# A minibinder for the β-sheet of a putative nickel-responsive regulator

A histidine, its ring able both to pack and to hydrogen-bond, stands among the leucines, valines and threonines of a β-sheet in a putative nickel-responsive regulator. This sheet is the target of a 71-residue minibinder. Every structure and binding outcome described here comes from a model that predicts structures, and none has been measured.

Target sequence: MGKLTRFGVSLDEELLEPFDALCAVKGYSNRSEAIRDLIRKALVAEEWQQADGQGAGTLTLVYDHHKNDLARRLTQMQHDEHDIIIATLHVHLDHHNCLEVLILKGEAARVRALADKLISCKGVKHGTFSGTTTGQDLA

Starting binder: NDLEFVLEIDEEPEPGVWVLTRLHVRIRRIIINGTPYYMIDIRGIFRDAEGDELIQDLRFRVPVPEPDLNQ

A model of the two together, with the target as the first chain:
Amino acid sequence: MGKLTRFGVSLDEELLEPFDALCAVKGYSNRSEAIRDLIRKALVAEEWQQADGQGAGTLTLVYDHHKNDLARRLTQMQHDEHDIIIATLHVHLDHHNCLEVLILKGEAARVRALADKLISCKGVKHGTFSGTTTGQDLA
Amino acid sequence: NDLEFVLEIDEEPEPGVWVLTRLHVRIRRIIINGTPYYMIDIRGIFRDAEGDELIQDLRFRVPVPEPDLNQ
Repeated sequence: MGKLTRFGVSLDEELLEPFDALCAVKGYSNRSEAIRDLIRKALVAEEWQQADGQGAGTLTLVYDHHKNDLARRLTQMQHDEHDIIIATLHVHLDHHNCLEVLILKGEAARVRALADKLISCKGVKHGTFSGTTTGQDLA
Repeated sequence: NDLEFVLEIDEEPEPGVWVLTRLHVRIRRIIINGTPYYMIDIRGIFRDAEGDELIQDLRFRVPVPEPDLNQ
């Protein structure tokens, strides 16, 4: 078990009031719970770049379905990497924009490589990976 | 028109591993300085074996293409 440590922060009311409102919307019982989650999210984001072991996350892409054969490449990658891609959500926004959200889980290096490969595909207008590391080092 | 999707993912967390259990996707059409955009909000809810939740949010926008006025 880790040792609990306390610290104080000074915040402007202009920042604190919206933060308290956000905590209520998200269902946090108190500021300490909310702050712990924020710290955890920041540490996860930093660790993702250097992670080994298992990782999980979402890869969000926006692309034109009719250009650069991207839809075919995505289908082929789903075949080739089926053990990493758990599920997908495909939304046809209009004739020029498809939103695809891929849910990824697996060895962090493989997940990173797949995410980077897809984000860098010609025709991808937006590509963002939001990921986690293992939970071993986080409270 | 707003679109909203909620996906429930039936994954069992193992000790020391976060897994995604719920995905929320919301798509709104907004106008910024006269230009229309899709505003896209994505929330991933991860759980561990202890039942703790970790929430990751992503928000971004995509321009809506203008109609071609020429034939």

The starting binder meets the target with four strands. On strands 1 and 2, its F5, L7, I9, L20, L23, V25 and I27 cover a hydrophobic patch made of target L89, V91, L93, L99, V101 and I103. Strand 3 sets Y38 against target L93 and D94, and F46 against target A56, G57 and T132. Strand 4 runs past target G131, T128, T60 and H126. Each trial mutates the current lead, the best design so far, and is compared with it.

## The chain ends and strand 4

Trial 1 makes the mutation L3→R in strand 1, where the leucine has no lasting contact with the target. The variant is predicted to bind far worse. It cannot be placed on the target with confidence, so there are no contacts to explain the loss.

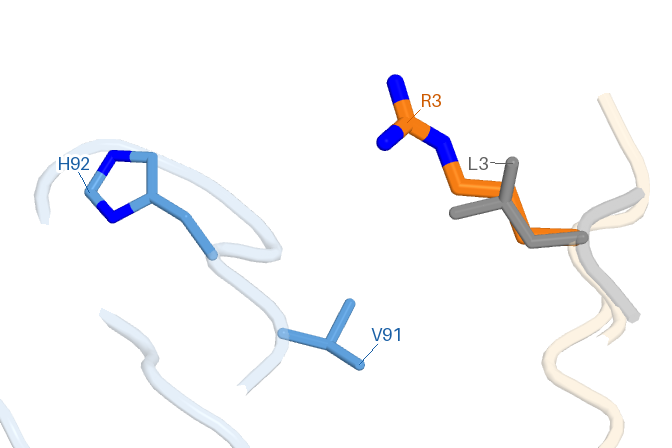
L3→R near target V91 and H92, overlaid on the earlier design's pose, with the old side chain gray, the new one orange and target residues blue. Here and below, any dashes link polar atoms that lie close in one sampled model; the text goes by what most predictions agree on, which may be fewer bonds.

Trial 2 makes P67→D in the binder's tail, at a proline that likewise holds no steady contact. This variant underperforms badly in silico and has no reliable pose. Proline restricts the backbone, so a looser tail or the added charge may be responsible.

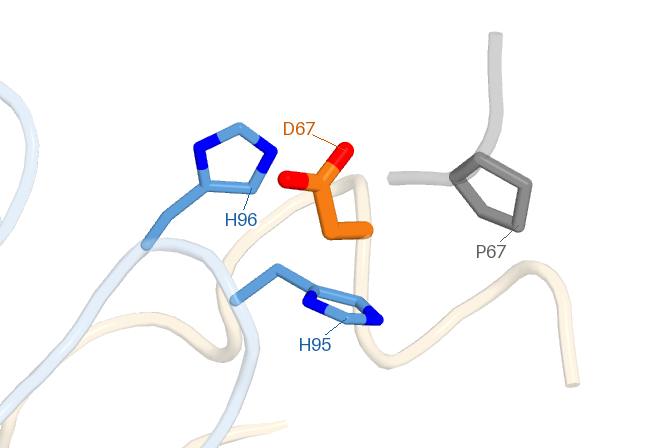
P67→D near target H95 and H96, overlaid on the earlier design's pose.

Trial 3, F60→Q, replaces a strand 4 phenylalanine that rests against target T60, V62 and H126. The result is inferior by the score, and its placement is uncertain. A flexible, polar glutamine probably cannot stand in for the broad nonpolar ring that spans these residues.

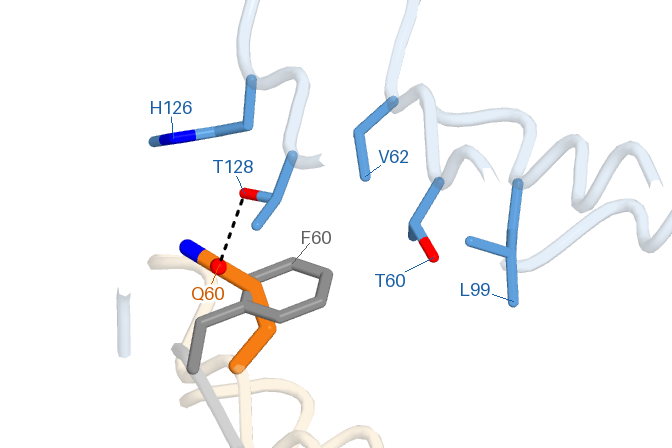
F60→Q with target T60, V62, L99, H126 and T128.

Trial 4 makes D52→E in strand 4, where the aspartate only grazes target A139. The modelled interface improves, and the variant becomes the current lead. E52 finds no steady partner, but binder R43 no longer sits close to the like charge of target K26. Relief of that repulsion may account for the gain, though the link is indirect.

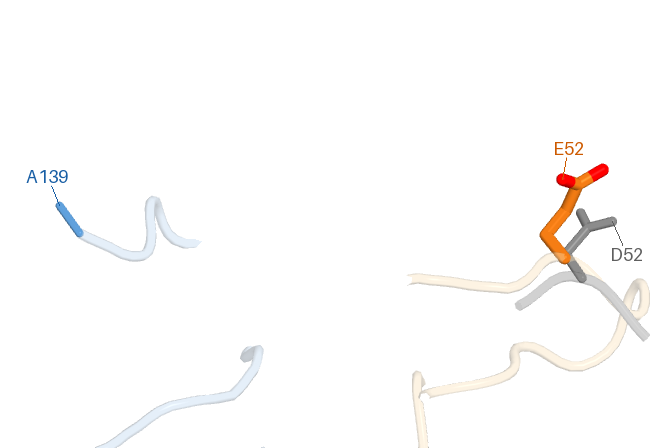
D52→E with target A139.

## Strands 1 to 3 against the target sheet

Trial 5 makes G44→S in strand 3, at a glycine with no consistent target contact. The variant is predicted to bind better, and S44 joins E52 in the current lead. The serine forms a hydrogen bond with target T58. A short hydroxyl side chain seems to suit this spot, giving the threonine a polar partner while adding little bulk between the sheets.

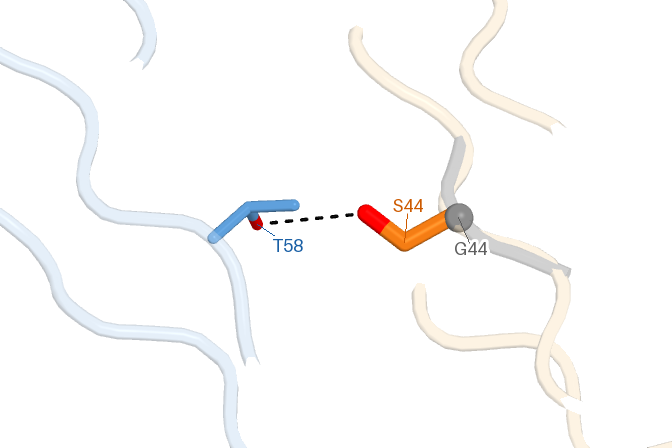
G44→S with target T58, the old binder overlaid on the new pose.

Trial 6 combines I9→Y in strand 1 with L20→N in strand 2. Both original residues lie against target I103, and L20 also meets target T58. The modelled interface deteriorates. Y9 only brushes I103, while N20 keeps that contact and hydrogen-bonds to T58. Poorer nonpolar cover for I103 may outweigh the new bond, but the two mutations cannot be judged separately.

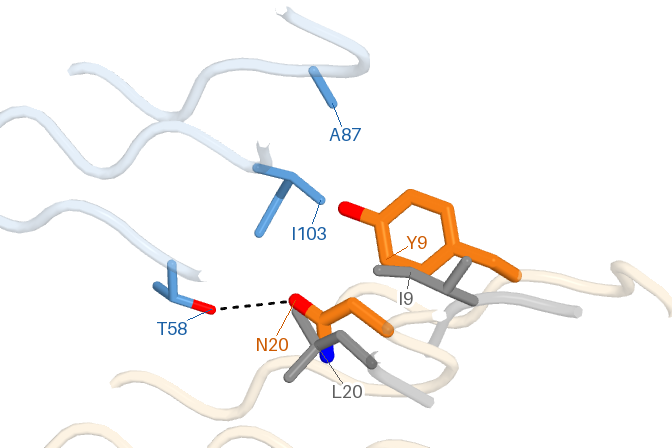
I9→Y and L20→N with target T58, A87 and I103.

Trial 7 pairs L3→R with the loop mutation V17→T. In the current lead, L3 lightly touches target V91 and V17 rests on target Q54. The pair outperforms the current lead in silico, and both mutations are carried forward. R3 hydrogen-bonds to the backbone of target H92, T17 stays on Q54, and binder V19 gains contact with target K105.

Arginine's reach and hydrogen-bond donors offer a plausible reason, yet the same mutation fares far worse in trial 1. Its effect apparently depends on the surrounding sequence, which now includes T17, S44 and E52, and neither new mutation can take the credit alone.

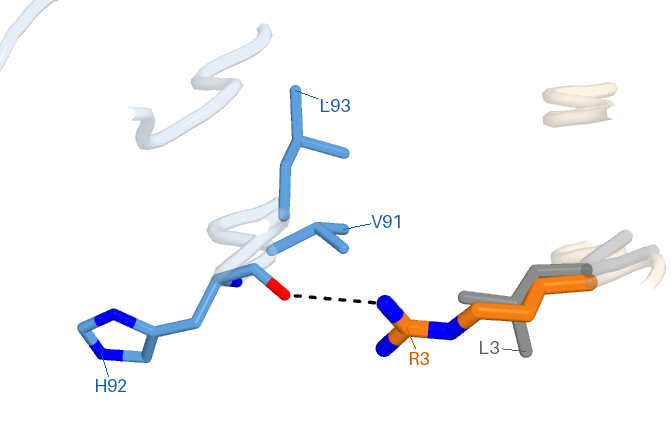
L3→R with target V91, H92 and L93.

Trial 8 makes L23→W in strand 2, where the leucine sits on target V101. Predicted binding is far worse, and no dependable pose emerges. The likely cause is size, since a rigid indole in a space fitted to leucine could hold the sheets apart.

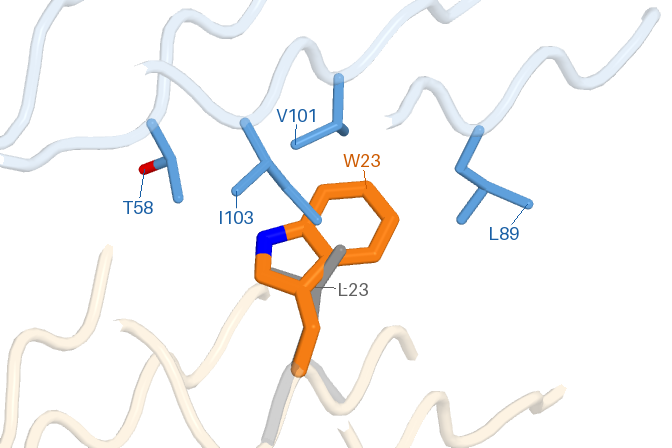
L23→W near target T58, L89, V101 and I103, overlaid on the earlier design's pose.

## The region around target G131 and the hydrophobic patch

Trial 9 makes Q56→I in strand 4, replacing a glutamine that hydrogen-bonds to the backbone of target G131. The modelled interface deteriorates sharply. I56 lies against target S130 and G131, and binder W18 gains contact with target T134. Isoleucine's side chain cannot hydrogen-bond, so it probably covers a polar backbone group without satisfying it, a cost the new packing does not repay.

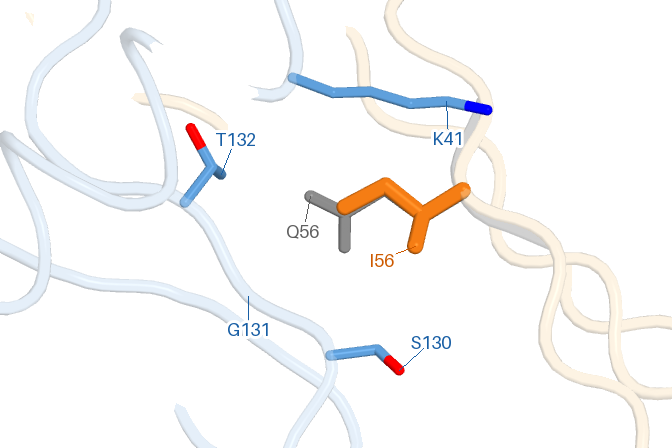
Q56→I with target K41, S130, G131 and T132.

Trial 10, F46→L, changes the strand 3 ring that covers target A56, G57 and T132. The variant is about level by the score, so the current lead stands. L46 retains only A56, while binder G16 gains a backbone-to-backbone hydrogen bond with target G135. Either the ring's wider coverage is dispensable or the new bond offsets its loss.

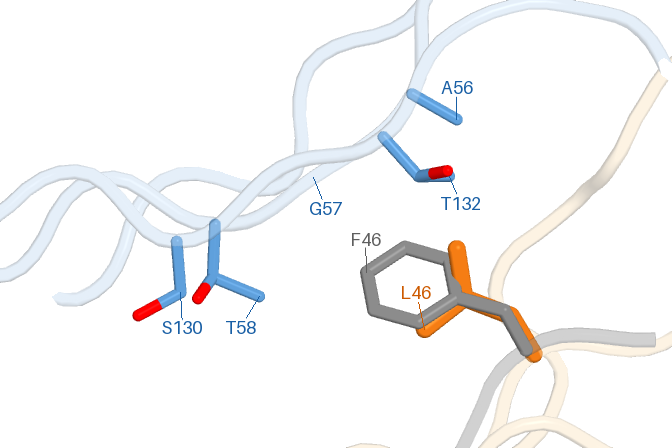
F46→L with target A56, G57, T58, S130 and T132.

Trial 11 makes L7→V in strand 1, where the leucine now only skims target A87 and I103. Predicted binding is essentially unchanged, and the mutation is not kept. V7 settles against target L89. Valine is well suited to strands, and this appears to be an even exchange of modest hydrophobic contacts.

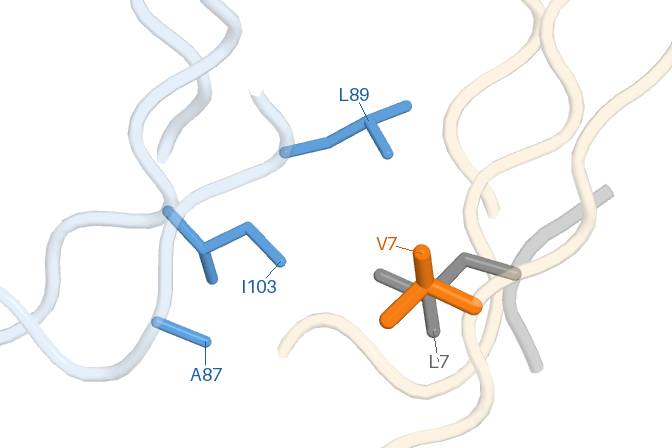
L7→V with target A87, L89 and I103.

## Strand 4 and the contacts of strand 3

Trial 12 makes D57→T in strand 4. The aspartate forms a salt bridge with target K26 in the starting design but has no regular partner in the current lead. The variant performs about the same in silico, and D57 stays. T57 also makes no lasting contact, which suggests that the position contributes little here.

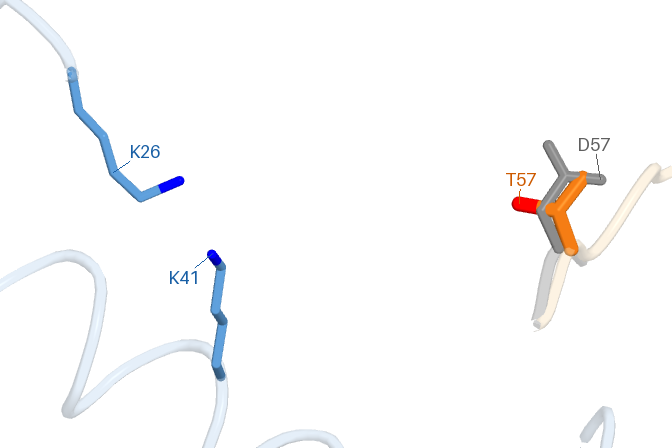
D57→T with target K26 and K41.

Trial 13 makes F60→H, at the ring that contacts target T60, V62 and H126. The variant is predicted to bind worse. H60 touches target T60 and T128, giving up V62 and H126. Other contacts shift too: binder L58 leaves target T60 and T128 for S130, binder P65 loses target D94, and binder E11 gains target I86. Together with trial 3, this suggests that the position needs phenylalanine's nonpolar surface, which a smaller, polar ring does not supply.

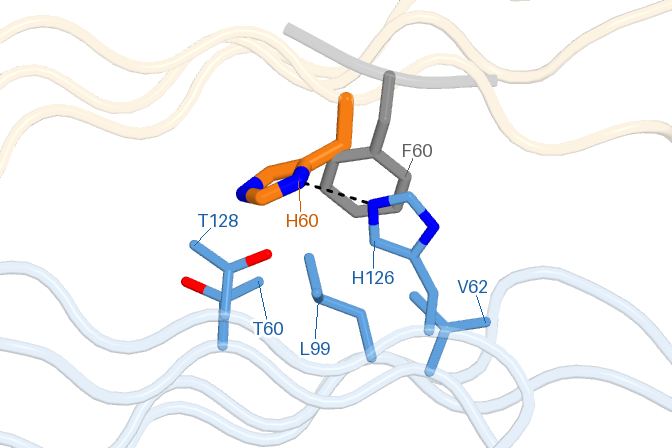
F60→H with target T60, V62, L99, H126 and T128.

Trial 14 combines T17→N with Y38→W. The loop threonine rests on target Q54, while the strand 3 tyrosine lies against target L93 and D94 and hydrogen-bonds to both, reaching L93 at its backbone. The modelled interface holds about steady, and neither mutation is kept. N17 remains on Q54. W38 keeps the packing with L93 and the bond to D94, which may be enough to preserve the tyrosine's role.

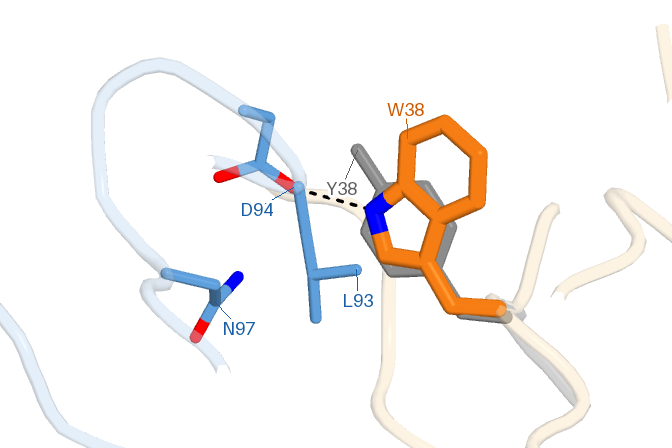
Y38→W with target L93, D94 and N97.

Trial 15 joins R43→E in strand 3 with Q56→I. R43 has no persistent target contact, and Q56 bonds to the backbone of target G131. The pair is far inferior by the score and cannot be positioned reliably. Trial 9 shows that Q56→I alone can produce a large loss, so the effect of the charge reversal remains unknown.

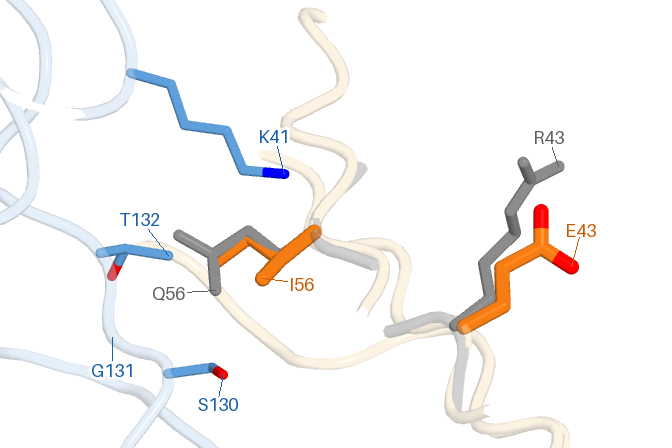
Q56→I and R43→E with target K41, S130, G131 and T132, overlaid on the earlier design's pose.

Trial 16 pairs Y38→W with L58→P. The tyrosine engages target L93 and D94 as before, and the strand 4 leucine lies on target T60 and T128. The variant is predicted to bind about as well as the current lead, which is retained. W38 behaves as in trial 14, and P58 keeps only T128. Binder R3 gains a hydrogen bond to the backbone of target L93, while binder I9 and V19 lose target I103 and K105, respectively. Proline usually disrupts strands, and these contacts do not clearly explain why it is tolerated.

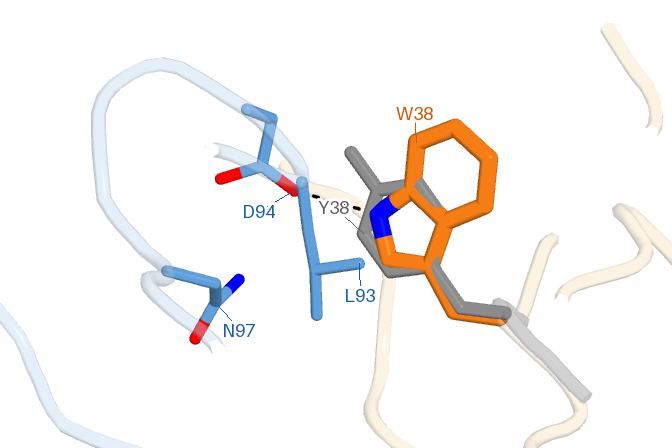
Y38→W with target L93, D94 and N97.

## The interface as a whole

The best design is that of trial 7. It carries L3→R, V17→T, G44→S and D52→E, has a confidently modelled interface, and is predicted to bind far better than the start.

Final binder: NDREFVLEIDEEPEPGTWVLTRLHVRIRRIIINGTPYYMIDIRSIFRDAEGEELIQDLRFRVPVPEPDLNQ

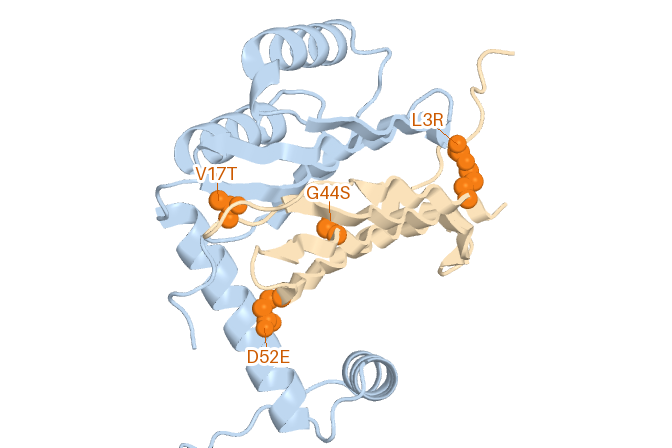
The final complex, with the target pale blue, the binder pale orange and the side chains that differ from the start as orange spheres.

The predictions favor a closely fitted nonpolar face. Binder F5, I9, L20, L23, V25, I27 and I40 cover the target's hydrophobic patch, and binder F60 spans target T60, V62 and H126. Around this packing they favor polar side chains with definite partners: a small hydroxyl at binder position 44 for target T58, and glutamine at 56 for the backbone of target G131. Binder Y38 bonds to target D94, and binder E11, which no trial alters, pairs with target K105. Glutamate at binder position 52 seems to help indirectly, while arginine at 3 is supported only alongside T17, S44 and E52.

There appears to be latitude at binder positions 7, 17, 46, 57 and 58, and at 38 for another aromatic that can donate a hydrogen bond. The predictions argue against tryptophan's bulk at 23, polar replacements at 60, the joint replacement of I9 and L20 with more polar residues, aspartate in place of P67, and trading the hydrogen bond of Q56 for hydrophobic contact.